User: The target is the cyanobacterial ATP-dependent Clp protease adapter protein ClpS: MSVETLERSSTVRKPAPRYRVLLHNDDYNSMEYVVQTLMQTVASLTQPQAVDIMMEAHTNGLALVITCAQEHAEFYCETLKNHGLISTMEPDE
The starting binder is a nanobody: QVQLVETGGGSVQAGDSLTLSCAASERSISEYNMGWYRQVPGKEREPVAALIWFSGSTNYADSVEGRFTISRDNAKNTMYLRMSSLKPEDTAVYYCAALDYEVGIRFDFYWGQGTQVTVSS

Here is the predicted structure of the unmutated complex.
């Protein structure tokens, strides 16, 4: 058995920068529409998670939707905005 | 369907504390996103505090953060809102609510009857 796999582990590269996709409160869209749009846009979200995100934005004004690679974050953020939601993204520090 | 009954409202002076209770029946409150809302006559009902079910976190409106605390006692099937350092602008009818997410397609709150809180300066 060779140890080349262990060398592959020791050369692990620094992770790609990640971005936080945020949902802001809005007073115009129904709660149903927000939850539905979150689940359709971010396939990894379960219904309980989407409901929690909607409620956090509703009560606190801002909620984290997902943290992911930049291209995915750009897609999610633009898709949410195209559906009439208020979304931003920022680097995850 | 979950049924909700608020108690604990009343008249107090600025700076006082007051605790509202929301007793639930027919269903356990541990199965819902639960919250407190308030309404001043002529204005829309606004969120005050929430228990976020899946994450377990609590959220507060900016106007009450640091002064109000939402909590629950699952054994008594009751949610609470402890309100401290009350201000005249906290005067409103307070409603407890449970978000019905069992339906998946329909997202309605089930509301209590409301309890009046009046804060005099």
């Amino acid at each position: 058995m060779s140890v080349e796999t262990l060398e592959r582990s020791s050369t692990v590269r620094k992770p790609a920068p990640r971005y936080r996709v945020l949902l802001h409160n809005d007073d115009y869209n129904s709660m149903e529409y927000v939850v539905q749009t979150l689940m359709q846009t971010v396939a990894s979200l379960t219904q309980p998670q989407a409901v929690d995100i909607m409620m956090e934005a509703h009560t606190n004004g801002l909620a984290l939707v997902i943290t992911c690679a930049q291209e995915h974050a750009e897609f999610y953020c633009e898709t949410l905005k195209n559906h009439g939601l208020i979304s931003t993204m920022e680097p995850d520090e | 369907q979950v049924q909700l009954v608020e108690t604990g409202g009343g008249s107090v002076q600025a700076g006082d504390s007051l605790t509202l209770s929301c007793a639930a029946s027919e269903r356990s409150i541990s199965e819902y996103n639960m919250g407190w809302y308030r309404q001043v006559p002529g204005k829309e009902r606004e969120p005050v505090a929430a228990l976020i079910w899946f994450s377990g976190s609590t959220n507060y409106a900016d106007s009450v953060e640091g002064r109000f605390t939402i909590s629950r006692d699952n054994a008594k099937n009751t949610m609470y809102l402890r309100m401290s350092s009350l201000k005249p602008e906290d005067t409103a009818v307070y409603y407890c609510a449970a978000l019905d997410y069992e339906v998946g397609i329909r997202f309605d709150f089930y509301w209590g009857q409301g309890t009046q809180v009046t804060v005099s300066s």
Where do they meet?

Advisor: On a helical surface of ClpS that includes M31, E32, V35 and much of the stretch from Q47 to N60. The nanobody's CDR2 lies around target D52, its CDR3 reaches target M31 and V51, and its framework meets target H58 and T59. Numbering is sequential along each chain, with no antibody scheme. All structures and outcomes here are computed, and none is measured.

User: Each step mutates the binder, building on the best design so far. What does N59G+F107Y do?

Advisor: In CDR2, N59 touches target E56 and N60 and hydrogen-bonds to T59. In CDR3, F107 rests on target E32, V35 and V51. The pair is predicted to diminish binding. No reliable pose emerges, so the contacts cannot explain why.

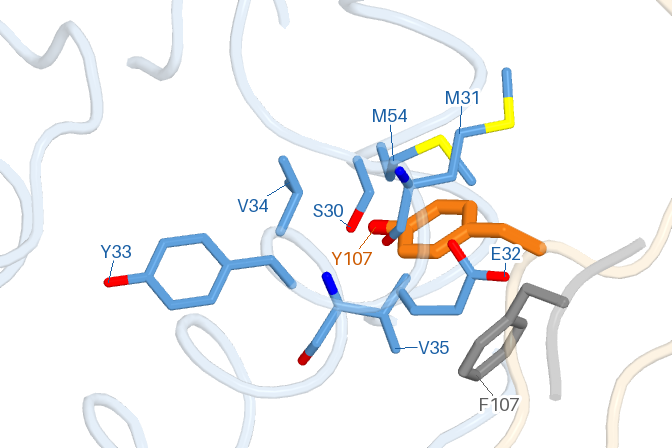
F107Y is overlaid on the earlier pose near target M31, E32 and V35, with the old side chain gray, the new one orange and target residues blue. Each close-up shows one of several predicted models, with close polar atoms joined by dashes; the text goes by what most predictions agree on, which may be fewer bonds.

User: And F54R+F107I+D108E?

Advisor: F54 in CDR2 covers target P48, Q49 and D52, with a backbone hydrogen bond to D52. Binder F107 lies against the patch around target V35, while binder D108 has no stable contact. These mutations are expected to reduce affinity. The binder cannot be placed confidently, though losing both aromatic rings may cost packing.

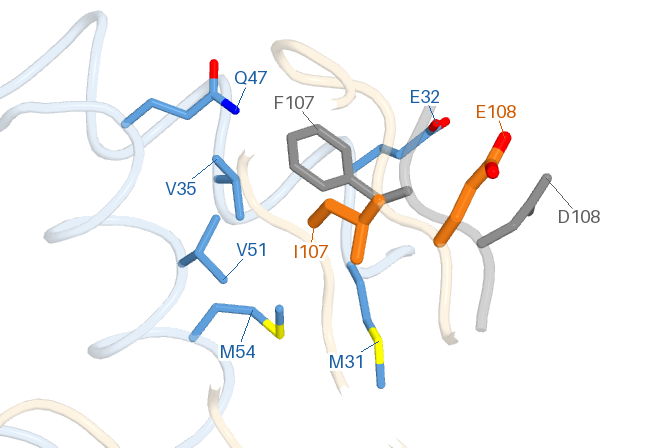
F107I and D108E are shown near target E32, V35 and V51.

User: What about N33S+F54D+L99F?

Advisor: N33 in CDR1 and L99 in CDR3 both touch target M55, and binder F54 sits by target D52. This step is predicted to diminish binding, and the pose is uncertain. An aspartate beside target D52 could be repelled, but its effect is not isolated.

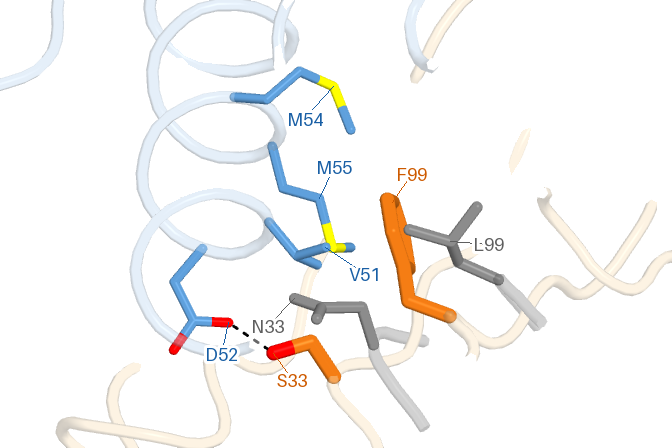
L99F and N33S appear with target V51, D52, M54 and M55.

User: How does I52L+W53S+F107L fare?

Advisor: In CDR2, I52 contacts target D52, M55 and E56, and W53 leans on target P48. Binder F107 meets target E32, V35 and V51. The combination is predicted to boost binding and becomes the best design so far.

Binder L52 retains only target D52, which binder S53 just grazes. Binder L107 touches target M31 and E32, with a backbone hydrogen bond to E32. Elsewhere, binder S55 gains a hydrogen bond to target D52, and binder Y101 reaches target Q47. Binder N59 loses target N60 and trades its bond to T59 for packing. Smaller side chains may let the loops settle differently, but no single mutation can take the credit.

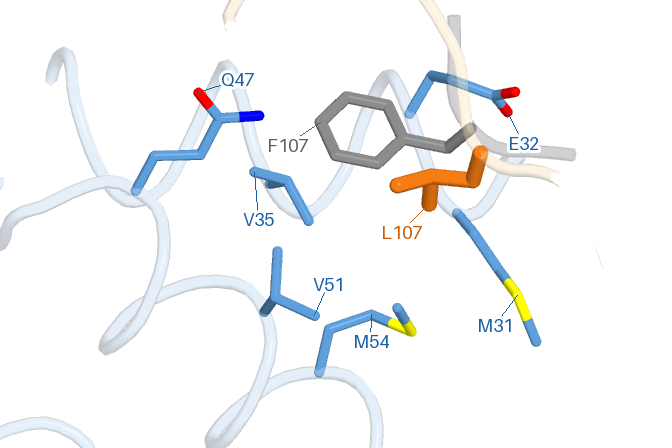
F107L is shown among target M31, E32, V35 and V51.

User: From there, what does L52R+S53N+V103Y do?

Advisor: Binder L52 rests on target D52, binder S53 skims it, and V103 in CDR3 brushes target Q47. This set is expected to reduce affinity sharply. There is no dependable pose. Arginine might seem suited to an acidic neighbour, but it may be too long here.

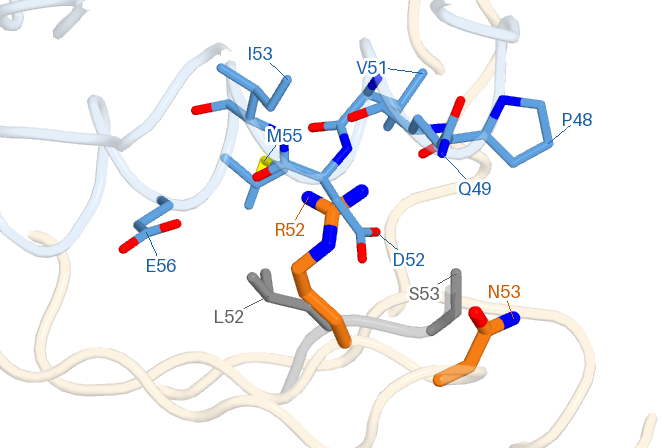
L52R and S53N are overlaid on the earlier pose near target D52, M55 and E56.

User: And L52Y+S55H+E102H?

Advisor: Binder L52 touches target D52, to which binder S55 makes backbone and side-chain hydrogen bonds. E102 in CDR3 only grazes target Q47. The mutations are predicted to diminish binding greatly, with no clear placement. The new CDR2 rings could crowd target D52.

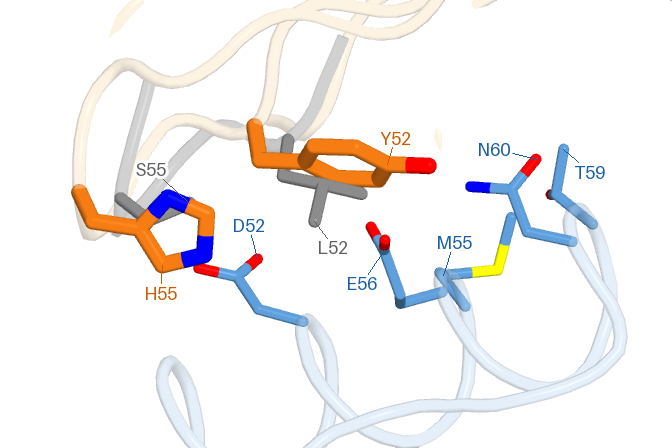
L52Y and S55H appear beside target D52, M55 and E56.

User: What about L52Y+R106Q?

Advisor: Binder L52 sits against target D52, while R106 in CDR3 hardly reaches target E32. This pair is expected to reduce affinity substantially, and the pose is unresolved. Bulk at binder position 52 is the common suspect across these steps, although it is never added alone.

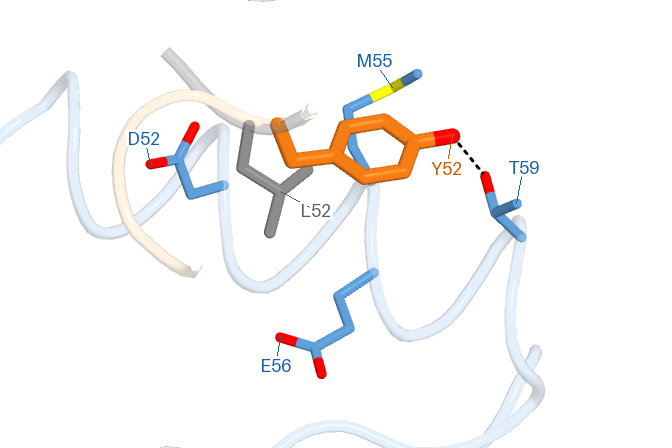
L52Y is shown with target D52, M55, E56 and T59.

User: What does S55T do by itself?

Advisor: Binder S55 holds target D52 through backbone and side-chain hydrogen bonds. Predicted binding is essentially unchanged, so serine stays. Threonine makes the same bonds, probably because it also offers a hydroxyl close to the backbone.

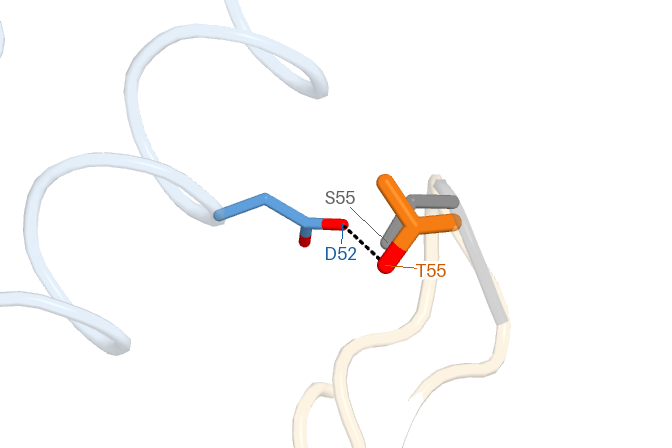
S55T is shown beside target D52.

User: And N33H+L99Y?

Advisor: Both binder residues touch target M55, and in this design N33 also hydrogen-bonds to target D52. The step is predicted to diminish binding severely. No trustworthy pose results, but there may be too little room for rings beside target M55.

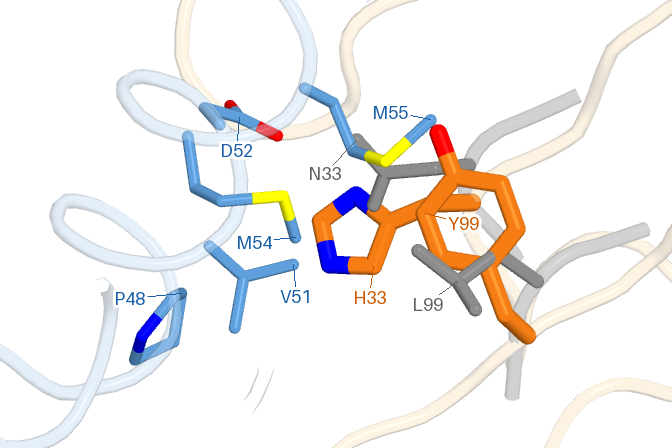
N33H and L99Y appear near target V51, D52 and M55.

User: How about F54M+F109L?

Advisor: Binder F54 covers target P48 and Q49, with its backbone bond to D52. F109 in CDR3 lies on target M31. Together the mutations are expected to reduce affinity.

Binder M54 keeps the backbone bond and touches target P48 and D52, but not Q49. Binder L109 still meets target M31. Binder S55 loses its side-chain bond to target D52, and binder Y101 leaves target Q47. The rings may therefore help position neighbouring residues.

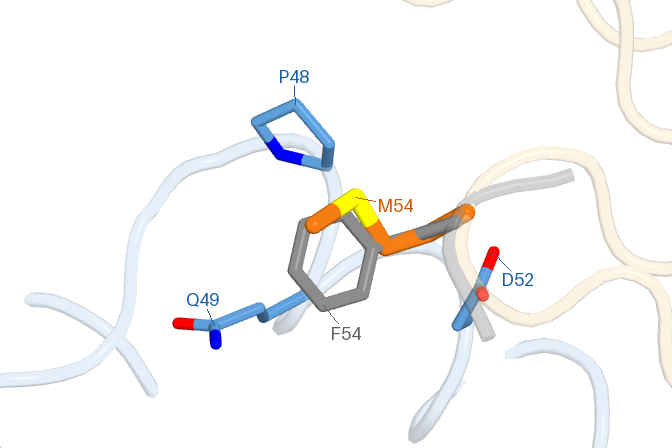
F54M is shown with target P48, Q49 and D52.

User: What happens with Y101H+F109N?

Advisor: Y101 in CDR3 spans target Q47, P48 and V51, and binder F109 contacts target M31. This step is predicted to diminish binding markedly. The binder's position is uncertain, but smaller, more polar residues plausibly cover these largely nonpolar spots poorly.

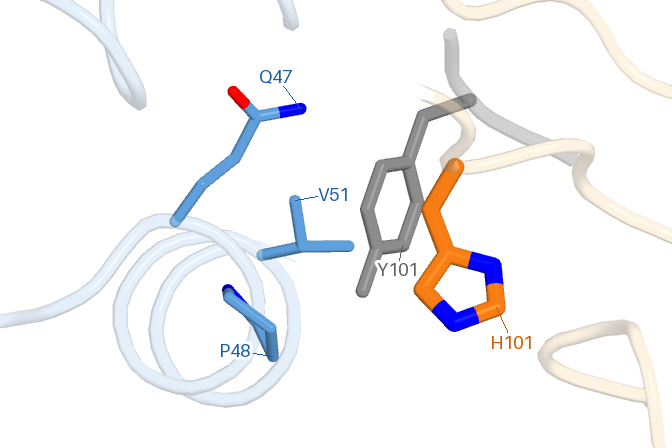
Y101H appears with target Q47, P48 and V51.

User: And S55V+Y101W?

Advisor: Binder S55 hydrogen-bonds to target D52, and binder Y101 lies across target Q47, P48 and V51. The pair is expected to reduce affinity steeply, leaving no reliable pose. Valine resembles the tolerated threonine in shape but lacks its hydroxyl, a possible cause, though tryptophan may contribute.

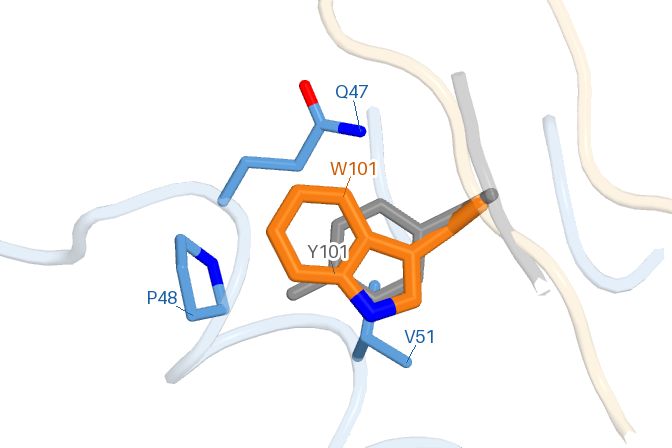
Y101W is shown near target Q47, P48 and V51.

User: What about S55N alone?

Advisor: It replaces the binder hydroxyl that bonds to target D52. This one mutation is predicted to diminish binding greatly, and no convincing pose remains. Asparagine can donate hydrogen bonds too, so the position probably needs the short reach and geometry of serine or threonine.

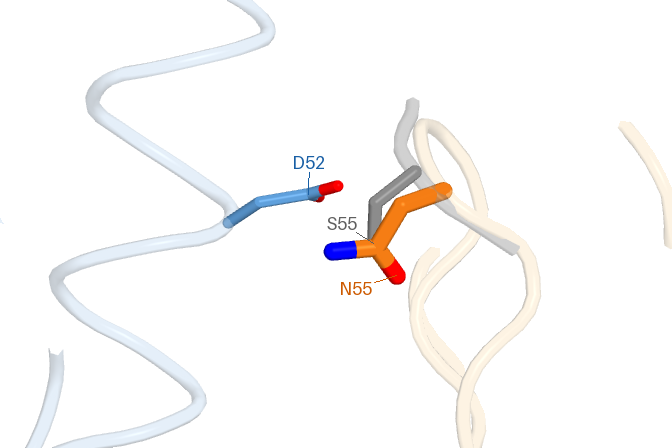
S55N appears beside target D52.

User: How does F54I+Y101W+L107Y fare?

Advisor: Binder F54 touches target P48 and Q49, binder Y101 touches target Q47, P48 and V51, and binder L107 touches target M31 and E32. The set is expected to reduce affinity.

Binder I54 exchanges packing on target Q49 for D52, and binder W101 keeps tyrosine's partners. Binder Y107 adds target V35 and V51 and a hydrogen bond to Q47. These contacts do not readily explain the loss: touching more of the target need not mean fitting it better.

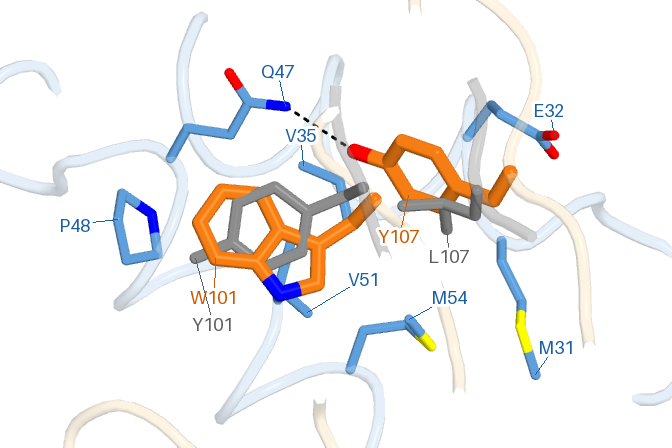
L107Y and Y101W are shown among target M31, E32, V35, Q47, P48 and V51.

User: And F54Y+I105L?

Advisor: Binder F54 rests on target P48 and Q49, with its backbone bond to D52, while I105 in CDR3 scarcely meets target E32. This pair is expected to enhance affinity, and both mutations are carried forward.

Binder Y54 preserves those contacts, packs against target D52 and hydrogen-bonds to Q49. Binder L105 reaches target Q36 and Q47. Tyrosine plausibly suits this spot by keeping a ring on the proline while offering a polar group to the glutamine, but either mutation could supply the gain.

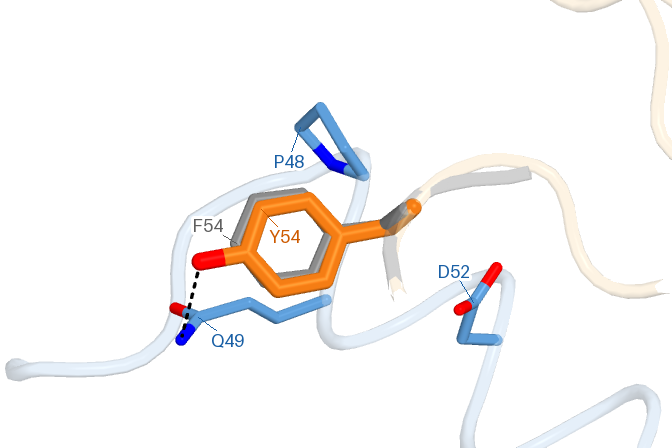
F54Y appears with target P48, Q49 and D52.

User: What does N59D+L105W do?

Advisor: Binder N59 contacts target E56 and T59, and binder L105 contacts target Q36 and Q47. These mutations are predicted to diminish binding sharply.

The pose shifts. Binder D59 loses target T59 and puts a negative charge near target E56, while binder W105 merely brushes target E32. Both repulsion and lost packing are likely contributors.

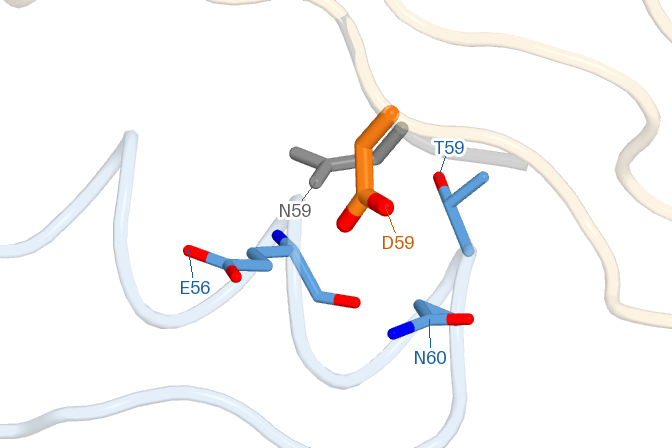
N59D is shown near target E56, T59 and N60.

User: What about L107F?

Advisor: Binder L107 touches target M31 and E32, with a backbone hydrogen bond to E32. Restoring phenylalanine is predicted to boost binding, making this the best design so far.

The ring keeps those contacts and adds target V35, V51 and M54, although binder Y101 loses target P48. Phenylalanine probably fills this hydrophobic patch more fully. That suggests the earlier gain from I52L+W53S+F107L owes more to its CDR2 mutations, though the surrounding sequence now differs.

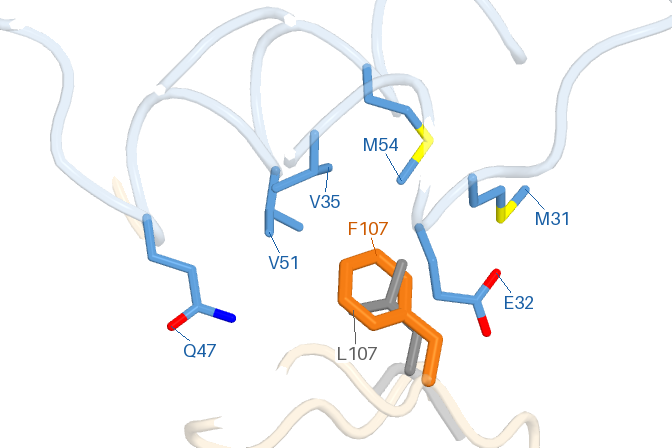
L107F appears among target M31, E32, V35, V51 and M54.

User: And E102D?

Advisor: Binder E102 now has a backbone hydrogen bond to target Q47. Expected affinity is about the same, and glutamate is retained. Binder D102 makes no stable contact, which suggests that bond contributes little.

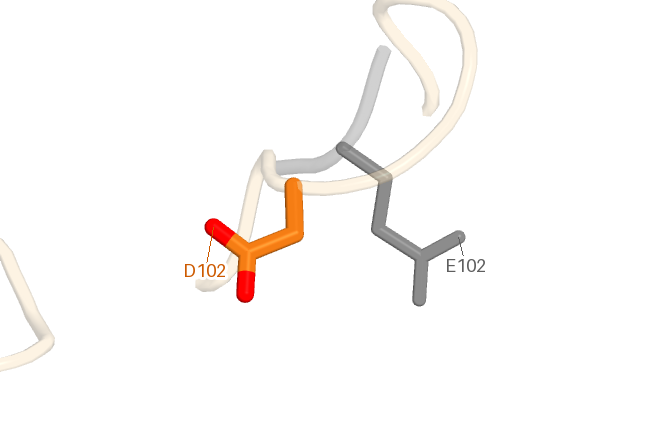
E102D is shown with no target residue close enough to draw.

User: Which design is best overall?

Advisor: The one carrying I52L+W53S+F54Y+I105L, with binder F107 as it is at the start: QVQLVETGGGSVQAGDSLTLSCAASERSISEYNMGWYRQVPGKEREPVAALLSYSGSTNYADSVEGRFTISRDNAKNTMYLRMSSLKPEDTAVYYCAALDYEVGLRFDFYWGQGTQVTVSS
It is predicted to boost binding greatly over the starting nanobody, although confidence in its modelled interface is only moderate.

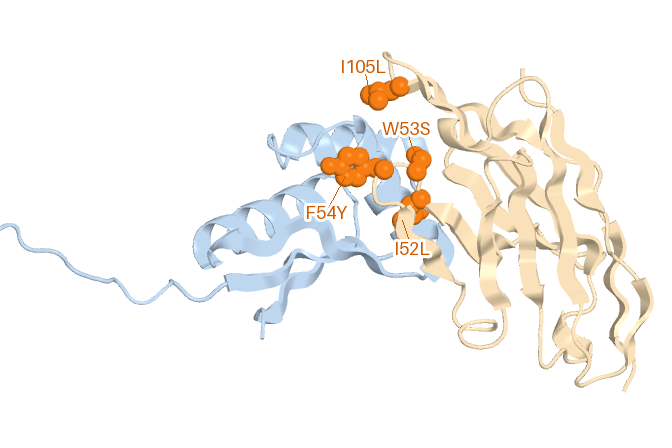
The whole final complex shows the target in pale blue and the binder in pale orange, with side chains that differ from the start as orange spheres.

User: What does this target want from a binder?

Advisor: The predictions favor hydrogen bonds around target D52, from binder N33, Y54 and S55. Binder position 55 appears to need a small hydroxyl side chain, serine or threonine. They also favor phenylalanine at binder 107, against target M31, V35, V51 and M54. Single mutations support both side-chain preferences.

The rest is inferred from combined mutations. It points to tyrosine at binder 54 over target P48 and Q49, binder Y101 on target Q47 and V51, binder F109 on target M31, and binder L99 on target M55. Binder L52, S53 and L105 accompany predicted gains, though L105 is not among the final contacts. Framework Y37, P47 and A50 cover target H58 and T59, but no alternatives are tried there.

On the binder, the predictions argue against bulky residues at 52, rings at 33 and 99, and losing the hydroxyl at 55. They also disfavor replacing the aromatic side chains at 54, 101 and 109 with smaller ones, and placing negative charge beside target D52 or E56.